The starting design was a 64-residue minibinder with three helices, modelled against a bacterial tRNA dimethylallyltransferase with its second and third helices making most of the contact. The structures described here were computed, and each outcome reflects a prediction about the interface, with no affinity measured.

Target sequence: MLIENPVLVLIGPTAVGKTDLSLAIARKFGCEIVSVDSMQVYRYMDIGTAKIEPELRREIPHHLIDIVDPDQPYHAARFVEDALAAIRRIHQRNALPLLTGGTGLYLRALLHGLFTGGESDPAVRRELTERLHEEGSDMLYRELSACDRQTAGRLHPHDTARIIRALEVYQITGTPLSSHLEQQSAAGKIAFARVLSIGLDCPRPVLYERINRRARKMIDSGLEQEVRGLLQRGYCPELKSMQAIGYRHMLTYLSGNWSREQLLEQLARDTRRYAKRQMTWFRKDQTITWLPVSDTGRLLNHIGGWLKGTVSPHM

Starting binder sequence: PPEGDEKLSFEEAAEELQKKYDYYGPKNLLYAMEDFLEFYEENLDDDVYSRILDIIFKLYKENS

Backbone model:
Amino acid sequence: MLIENPVLVLIGPTAVGKTDLSLAIARKFGCEIVSVDSMQVYRYMDIGTAKIEPELRREIPHHLIDIVDPDQPYHAARFVEDALAAIRRIHQRNALPLLTGGTGLYLRALLHGLFTGGESDPAVRRELTERLHEEGSDMLYRELSACDRQTAGRLHPHDTARIIRALEVYQITGTPLSSHLEQQSAAGKIAFARVLSIGLDCPRPVLYERINRRARKMIDSGLEQEVRGLLQRGYCPELKSMQAIGYRHMLTYLSGNWSREQLLEQLARDTRRYAKRQMTWFRKDQTITWLPVSDTGRLLNHIGGWLKGTVSPHM
Amino acid sequence: PPEGDEKLSFEEAAEELQKKYDYYGPKNLLYAMEDFLEFYEENLDDDVYSRILDIIFKLYKENS
């Protein structure tokens, strides 16, 4: 499948200043924003995820914010589906999709593909493992050869891990693994004909100072009341969403294990570490054009030139 | 899978990455690598994370 209409990408680490720049870009070029953030998808999790204010969302449409409850699973495969749907709707309105955020895995999965046929059932896998020990690899391989000849043909009869995986997929879905992979391959790699990816460059000491201030602002703005509200709604502390940066820190504070000063120190430290990991991820992507976060004019001129066809996306 | 704060050595992380690769097969390298990161990212020290990413991005380039 080929997406021919242009897509903009603005990425950078947490706290770098993506929000203000994304709004400036959207106002100038008629964009709608698609959030590339693993946490902003969750309803009720607002302060700790640094969501844009509702008033600004009414001015400029933002997609993939507040789309699932904190106890619902959300992962890269689901993001790809939701983002493609949003991009198509934005293009149908003759607007420009602006993908912005810091979740490198989600962005990579969207732009470069993610295989999603790995459904698993621990009980099925445990049963197949028991059958392996009782019946032997040759018997399971024969069973695989009967239900998924193509997969069996590329496996050694004693490749027990891959034999069990292929049988598991068949038992769960009723469809051979080879058929799932053919459908994925035939449905095609999603291809984008026109993508401009801009990364926001910020000196690390400046970035860390911004992170430290943001951590204090989250606490001062009511992160404690937000987390107490999540608990009152019945969202279990063990949820993946509740264990994210900010939320797990506040839960530790609420349990009595930390002072307010320890909460602030630990939140800021782990946020700086997360930002460093985001940069480590993005710096390995050679398709990103890095521009200073401090130079809005240069950013807007670069985008304008690219849209007119006078600037290469790989400059 | 390790506890949330338990850290893997580079050798342990590379072994787990290899298990994902072997499980899904060479045609599914992208999925295996991304599944590995979603599952283990928080159990990696920063140095180990960077070294694993070097492997992953080389494999992406070689298999893209």
């Amino acid at each position: 499948m080929l997406i021919e209409n242009p897509v903009l990408v603005l990425i950078g680490p947490t706290a770098v200043g993506k929000t203000d720049l994304s709004l400036a870009i959207a106002r100038k070029f008629g964009c709608e924003i698609v959030s590339v953030d693993s946490m902003q998808v969750y309803r009720y999790m607002d302060i700790g995820t640094a969501k844009i204010e509702p008033e600004l969302r009414r001015e400029i449409p933002h997609h993939l914010i507040d789309i699932v409850d904190p106890d619902q699973p959300y992962h890269a495969a689901r993001f790809v589906e939701d983002a493609l749907a949003a991009i198509r709707r934005i293009h149908q309105r003759n607007a420009l999709p602006l993908l912005t955020g810091g979740t490198g895995l989600y962005l990579r999965a969207l732009l470069h593909g993610l295989f999603t046929g790995g459904e698993s059932d621990p009980a099925v896998r445990r049963e197949l493992t028991e059958r392996l020990h009782e019946e032997g690899s040759d018997m399971l391989y024969r069973e695989l050869s009967a239900c998924d000849r193509q997969t069996a043909g590329r496996l050694h009869p004693h490749d027990t891990a891959r034999i069990i995986r292929a049988l598991e997929v068949y038992q769960i879905t009723g469809t051979p693994l080879s058929s799932h992979l053919e459908q994925q391959s035939a449905a095609g790699k999603i291809a984008f004909a026109r993508v401009l990816s801009i990364g926001l460059d910020c000196p690390r000491p400046v970035l860390y100072e911004r992170i430290n201030r943001r951590a204090r602002k989250m606490i001062d703005s009511g992160l404690e009341q937000e987390v107490r509200g999540l608990l009152q709604r019945g969202y279990c502390p063990e949820l993946k969403s509740m264990q994210a940066i900010g939320y797990r820190h506040m839960l530790t504070y609420l349990s009595g294990n930390w002072s307010r000063e320890q909460l602030l120190e630990q939140l800021a430290r782990d946020t700086r570490r997360y930002a460093k990991r985001q940069m480590t991820w993005f710096r390995k992507d050679q398709t990103i054009t890095w521009l200073p976060v401090s130079d809005t004019g240069r950013l807007l001129n670069h985008i304008g030139g690219w849209l007119k066809g006078t600037v290469s996306p790989h400059m | 899978p390790p506890e949330g704060d338990e850290k893997l050595s580079f050798e342990e992380a590379a072994e787990e990455l290899q298990k994902k690769y072997d499980y899904y097969g060479p045609k599914n390298l992208l999925y295996a690598m991304e599944d590995f990161l979603e599952f283990y990212e928080e159990n990696l020290d920063d140095d180990v994370y960077s070294r694993i990413l070097d492997i992953i991005f080389k494999l992406y380039k070689e298999n893209s």

On binder helix 2, Glu34 lay against target Leu105, and Leu37 against Trp281. Helix 3 laid Tyr49, Leu53 and Phe57 along the target helix bearing Arg277, Thr280, Trp281 and Lys284, while Tyr60 reached target Arg108. Binder Asp46 and Asp54 formed salt bridges with the target's basic side chains. This design was the first baseline.

With p.Glu34Gln, in helix 2, predicted binding was far stronger. The glutamine kept the contact with target Leu105, added His75 and hydrogen-bonded to the backbone of Ala76. A neutral amide is cheaper to bury than a carboxylate and can donate hydrogen bonds, which may explain the gain. The binder also shifted, bringing Ser50 into hydrogen bonding with target Lys284 and Phe57 against Arg108, while Asp46 lost its salt bridge to Arg273. This variant became the baseline.

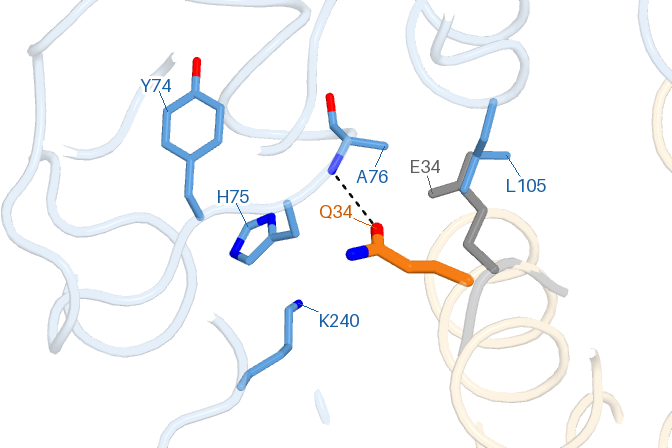
The p.Glu34Gln site, with the old side chain in gray, the new one in orange, and target residues including His75, Ala76 and Leu105 in blue. In every panel, a dashed line is a polar contact in that particular model; the text goes by what most predictions agree on, which may be fewer bonds.

The loop mutation p.Lys27Ile left predicted affinity about the same. The lysine had no consistent partner, whereas isoleucine nestled against target Phe115, Leu177 and Leu181. These hydrophobic contacts brought no evident advantage, and the baseline kept its lysine.

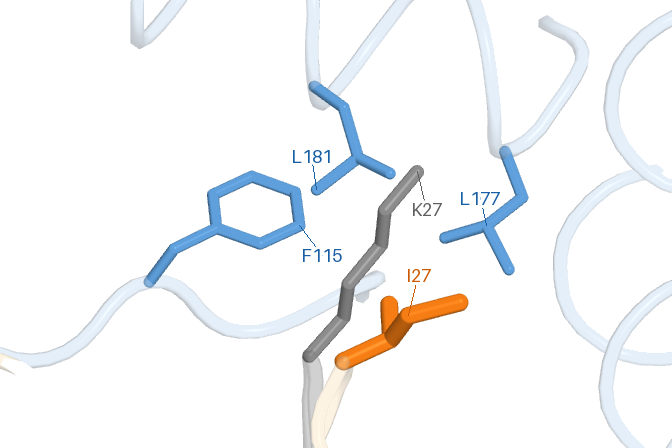
The p.Lys27Ile site with target Phe115, Leu177 and Leu181.

A variant combining p.Tyr24Leu, p.Asp45Thr and p.Phe57Glu came out far behind in the prediction. Binder Tyr24 and Asp45 had only grazed target Ser120 and Arg277, respectively, but Phe57 had rested against Arg108, Trp281 and Lys284. The variant could not be placed reliably on the target. Trading that aromatic ring for a charge seemed the likeliest cause, although the mutations were not separated.

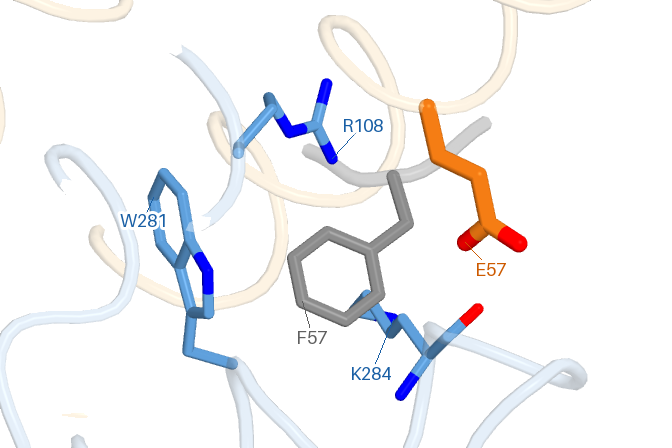
The p.Phe57Glu site with target Arg108, Trp281 and Lys284.

In the loop after helix 2, p.Glu41Arg was predicted to bind far worse. Glu41 had formed a backbone hydrogen bond with target Arg277, and the arginine variant yielded no dependable model of the complex. A backbone bond could in principle survive substitution, so repulsion from this arginine-rich part of the target was a plausible explanation.

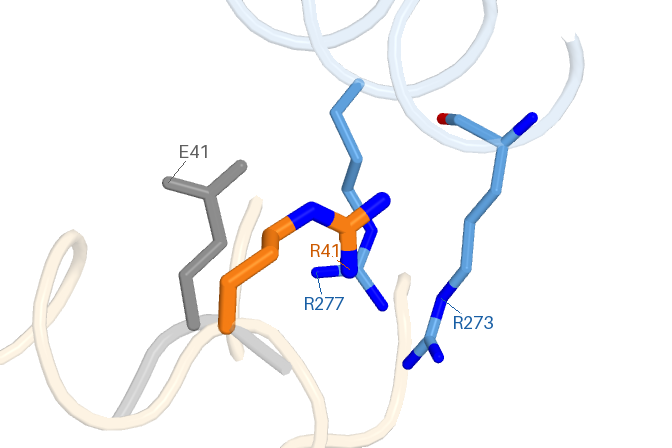
The p.Glu41Arg mutation overlaid on the baseline pose, with target Arg273 and Arg277.

On its own, p.Phe57Gly underperformed by a wide margin in silico. It removed the ring that had met target Arg108, Trp281 and Lys284, and the binder's position became uncertain. Glycine offers no side chain for packing and may also have loosened helix 3.

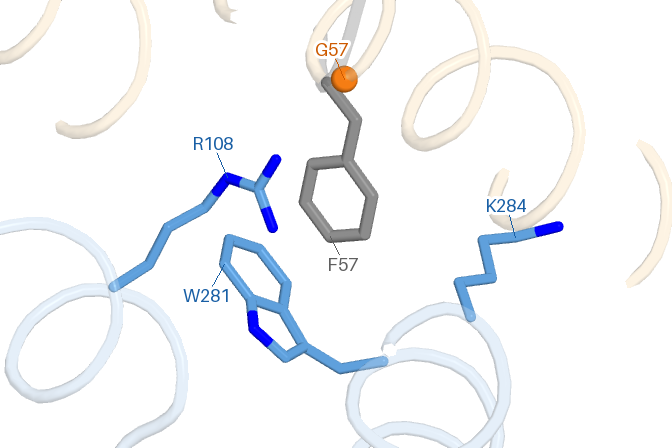
The p.Phe57Gly mutation overlaid on the baseline pose, with target Arg108, Trp281 and Lys284.

Further along helix 3, p.Tyr60Ile gave much higher predicted affinity. Tyrosine had leaned on target Arg108 alone, while isoleucine also engaged His112 and Leu114. Elsewhere, binder Tyr31 gained contact with target Thr116, Ser64 met His112, and Gln34 hydrogen-bonded to the backbone of Tyr74. The nonpolar side chain probably fitted the patch around target Leu114 better than the phenol had. The mutation joined p.Glu34Gln in the baseline.

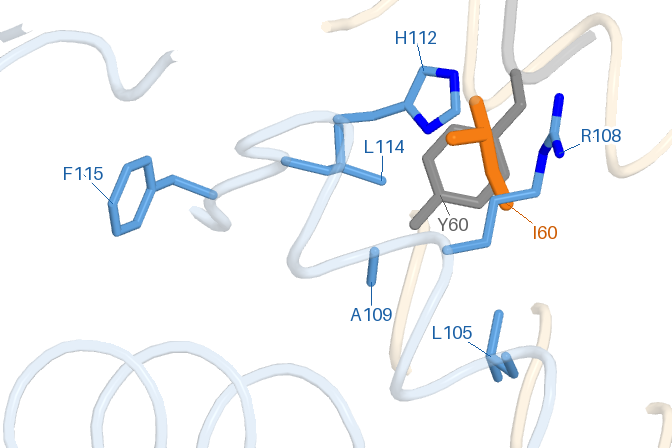
The p.Tyr60Ile site with target residues including Arg108, His112 and Leu114.

At the binder's C-terminus, p.Ser64Thr came out about level in the prediction. Threonine kept serine's contact with target His112 and extended to Leu114. An extra methyl group on a presumably mobile chain end may have counted for little, and it was not retained.

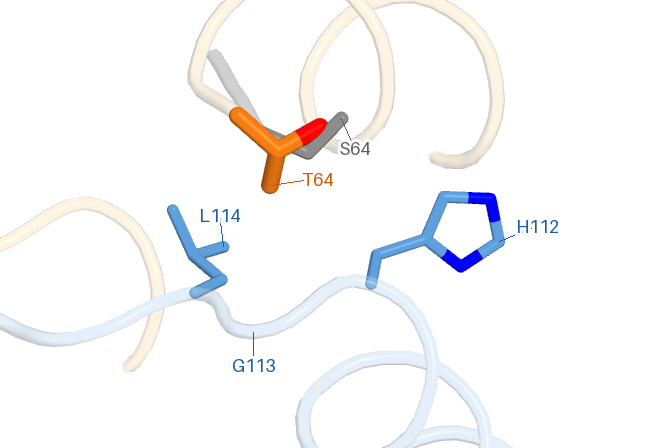
The p.Ser64Thr site with target His112, Gly113 and Leu114.

Together, p.Lys27Ile, p.Asn28Gly and p.Ile60Trp outperformed the baseline in silico. Binder Lys27 and Asn28 had only skimmed the target loop around Thr116 and Gly117. Ile27 now lay against target Phe115, Gly118, Leu177 and His180, while Gly28 stayed peripheral. Trp60 kept contact with target Arg108 and Leu114, added Leu105 and Ala109, and hydrogen-bonded to the backbone of His112. Binder Tyr23 also gained hydrogen bonds with target Ser120 and Arg125, although Tyr31 lost its bond to His75.

An indole combines a broad nonpolar face with a hydrogen-bond donor, which plausibly suited this site. Still, the gain could not be assigned to Trp60: although p.Lys27Ile had been neutral alone, it might have behaved differently beside a flexible glycine. All three mutations entered the baseline.

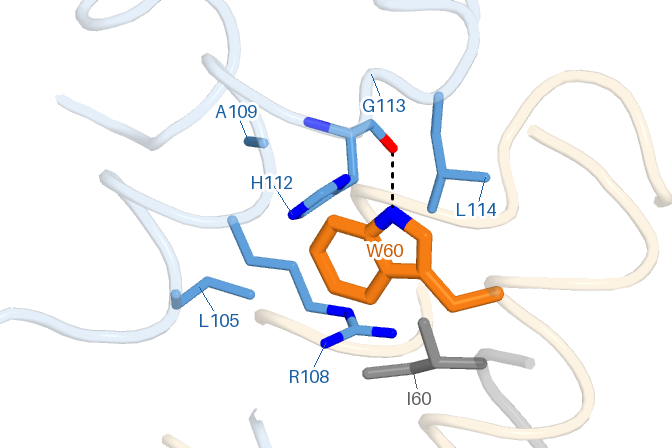
The p.Ile60Trp site with target residues including Leu105, Arg108, Ala109, His112 and Leu114.

Predicted binding was far weaker with p.Leu53Asp, in the middle of helix 3. Leucine had fitted against target Thr280, Trp281 and Lys284, and no convincing arrangement emerged with aspartate. Burying a short, charged side chain beside the tryptophan probably cost more than any attraction to the lysine could repay.

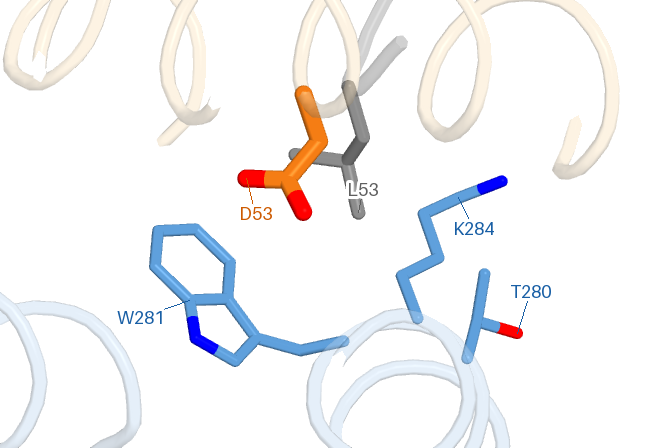
The p.Leu53Asp mutation overlaid on the baseline pose, with target Thr280, Trp281 and Lys284.

The p.Phe57Arg variant had much lower predicted affinity, and its placement on the target was unresolved. Where phenylalanine had contacted target Trp281, Arg108 and Lys284, arginine would have brought a positive charge among basic neighbours. Since the glycine and glutamate variants also fared poorly, lost hydrophobic packing was the simplest shared explanation.

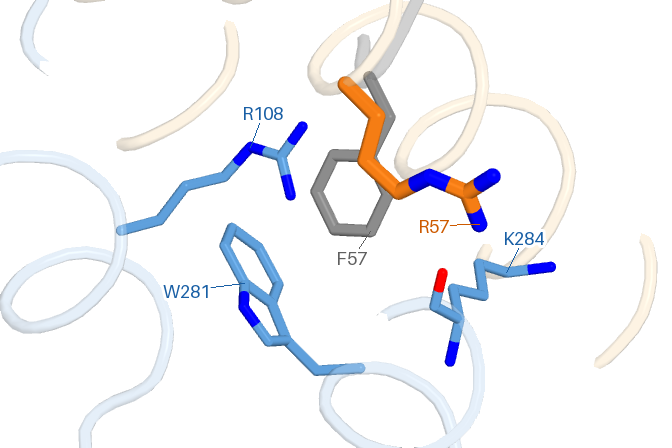
The p.Phe57Arg mutation overlaid on the baseline pose, with target Arg108, Trp281 and Lys284.

Combining p.Glu41Asp, p.Tyr49Trp and p.Phe57Val produced a variant predicted to bind much worse. In the baseline, Glu41 had its backbone bond with target Arg277, Tyr49 lay along Arg277 and Thr280, and Phe57 covered Trp281. Each replacement kept the broad chemical class but changed the size, suggesting that shape mattered here. Without a trustworthy pose, and with three simultaneous changes, no single mutation could be blamed.

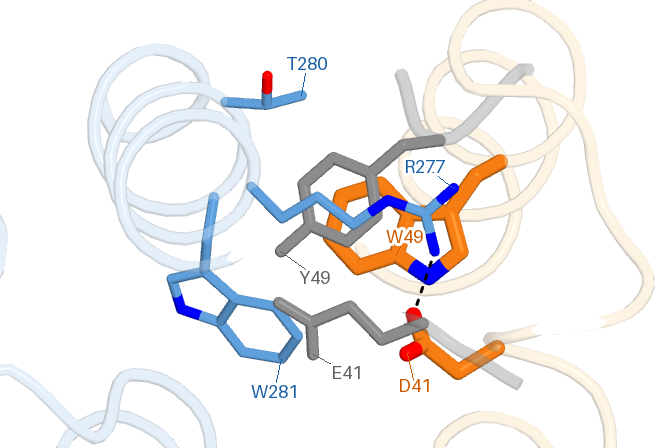
The p.Tyr49Trp and p.Glu41Asp sites with target Arg277, Thr280 and Trp281.

The set p.Glu3Arg, p.Gln34Val and p.Glu41Gly fell well behind the baseline in the prediction and gave no reliable complex. Binder Glu3 had merely brushed target Arg269, whereas Gln34 had hydrogen-bonded with Ala76 and Glu41 with Arg277. Valine lacks glutamine's amide, glycine could have slackened the loop, and the binder became less negative opposite a basic surface. Any of these might have contributed.

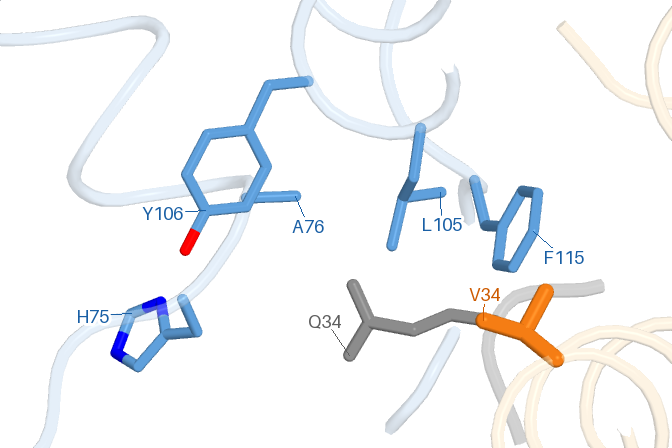
The p.Gln34Val site with target residues including His75, Ala76 and Leu105.

Near the start of helix 3, p.Tyr49Glu made predicted binding much weaker. The tyrosine had rested on target Arg277 and Thr280, and the glutamate variant found no well-defined pose. Although a carboxylate might have paired with the arginine, the ring's packing surface was apparently worth more.

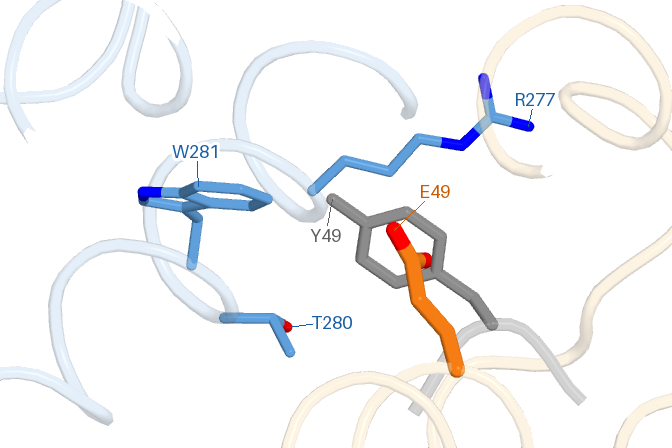
The p.Tyr49Glu site with target Arg277, Thr280 and Trp281.

A variant carrying p.Glu3Leu, p.Tyr31Ile and p.Leu44Ala greatly underperformed in silico. On helix 2, Tyr31 had spanned target His75, Ala77, Gly118 and Glu119 and hydrogen-bonded to the backbone of Thr116, but isoleucine retained only His75. Ala44 preserved the backbone bonds with target Arg273 and Arg277, and Leu3 made no lasting contact. The binder shifted, gaining a salt bridge from Asp35 to target Lys240 while Tyr23 parted from Ser120. The contacts pointed to the loss of Tyr31, though that mutation was not tested alone.

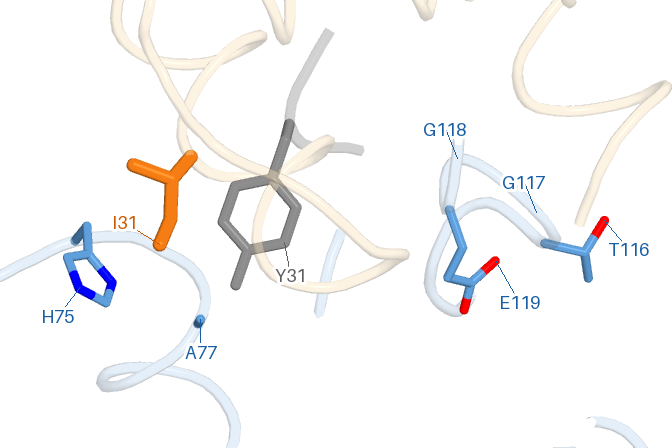
The p.Tyr31Ile site with target His75, Ala77 and the loop from Thr116 to Glu119.

Predicted affinity was far lower when p.Tyr23Phe, p.Asp45Glu and p.Ser64Phe were made together. On helix 1, Phe23 gave up tyrosine's interactions with target Ser120 and Arg125 and lay against Arg162. Glu45 remained as marginal as the aspartate, and Phe64 added packing with target His112, Gly113 and Lys189. Binder Ile27 exchanged target Phe115 for Leu181, and Leu29 lost Leu114. These scattered losses may have outweighed the additions, but the responsible mutation was unclear.

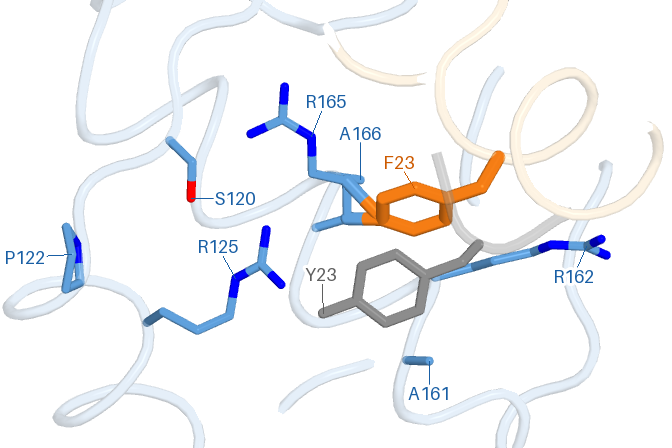
The p.Tyr23Phe site with target residues including Ser120, Arg125 and Arg162.

The single mutation p.Tyr23Asp was predicted to bind about as well as the baseline. Aspartate lost the contacts with target Ser120 but kept the backbone bond with Arg125 and added a salt bridge to it. Binder Glu42 also switched its salt bridge from target Arg248 to Arg273. Charge pairing may have compensated for the missing ring at position 23. The baseline kept its tyrosine.

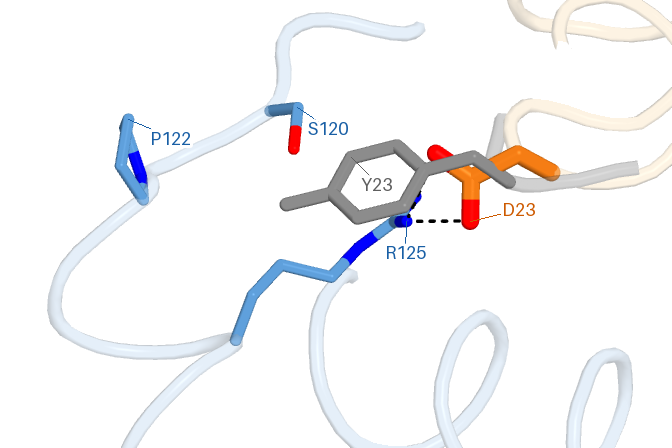
The p.Tyr23Asp site with target Ser120, Pro122 and Arg125.

The best design overall carried p.Lys27Ile, p.Asn28Gly, p.Glu34Gln and p.Tyr60Trp relative to the start. It was predicted to bind far better than the starting design, and its interface was modelled with confidence.

Final binder sequence: PPEGDEKLSFEEAAEELQKKYDYYGPIGLLYAMQDFLEFYEENLDDDVYSRILDIIFKLWKENS

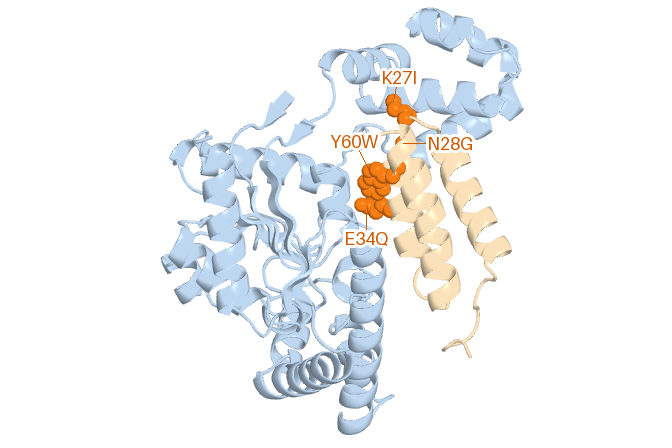
The final complex, with the target in pale blue, the binder in pale orange and the side chains that differ from the start as orange spheres.

For this target, the predictions favored a hydrophobic face on binder helix 3, with Tyr49, Leu53 and Phe57 covering the target helix around Trp281. At binder position 60, isoleucine was preferred to tyrosine near target Leu114, and tryptophan did best in the company of Ile27 and Gly28. On helix 2, they favored a neutral amide at position 34 to meet the backbone of target Ala76, and probably tyrosine at position 31. Around this core, acidic binder residues such as Asp46 and Asp54 paired with basic target side chains, and position 23 accepted either tyrosine or aspartate opposite target Arg125.

The predictions argued against charge at binder positions 49, 53 and 57, against stripping the side chain from position 57, and against arginine at position 41. Extra nonpolar contact at position 27 or 64 did little by itself. Basic as this target surface was, the favored binder met its centre with aromatic and aliphatic side chains and kept its acids at the rim.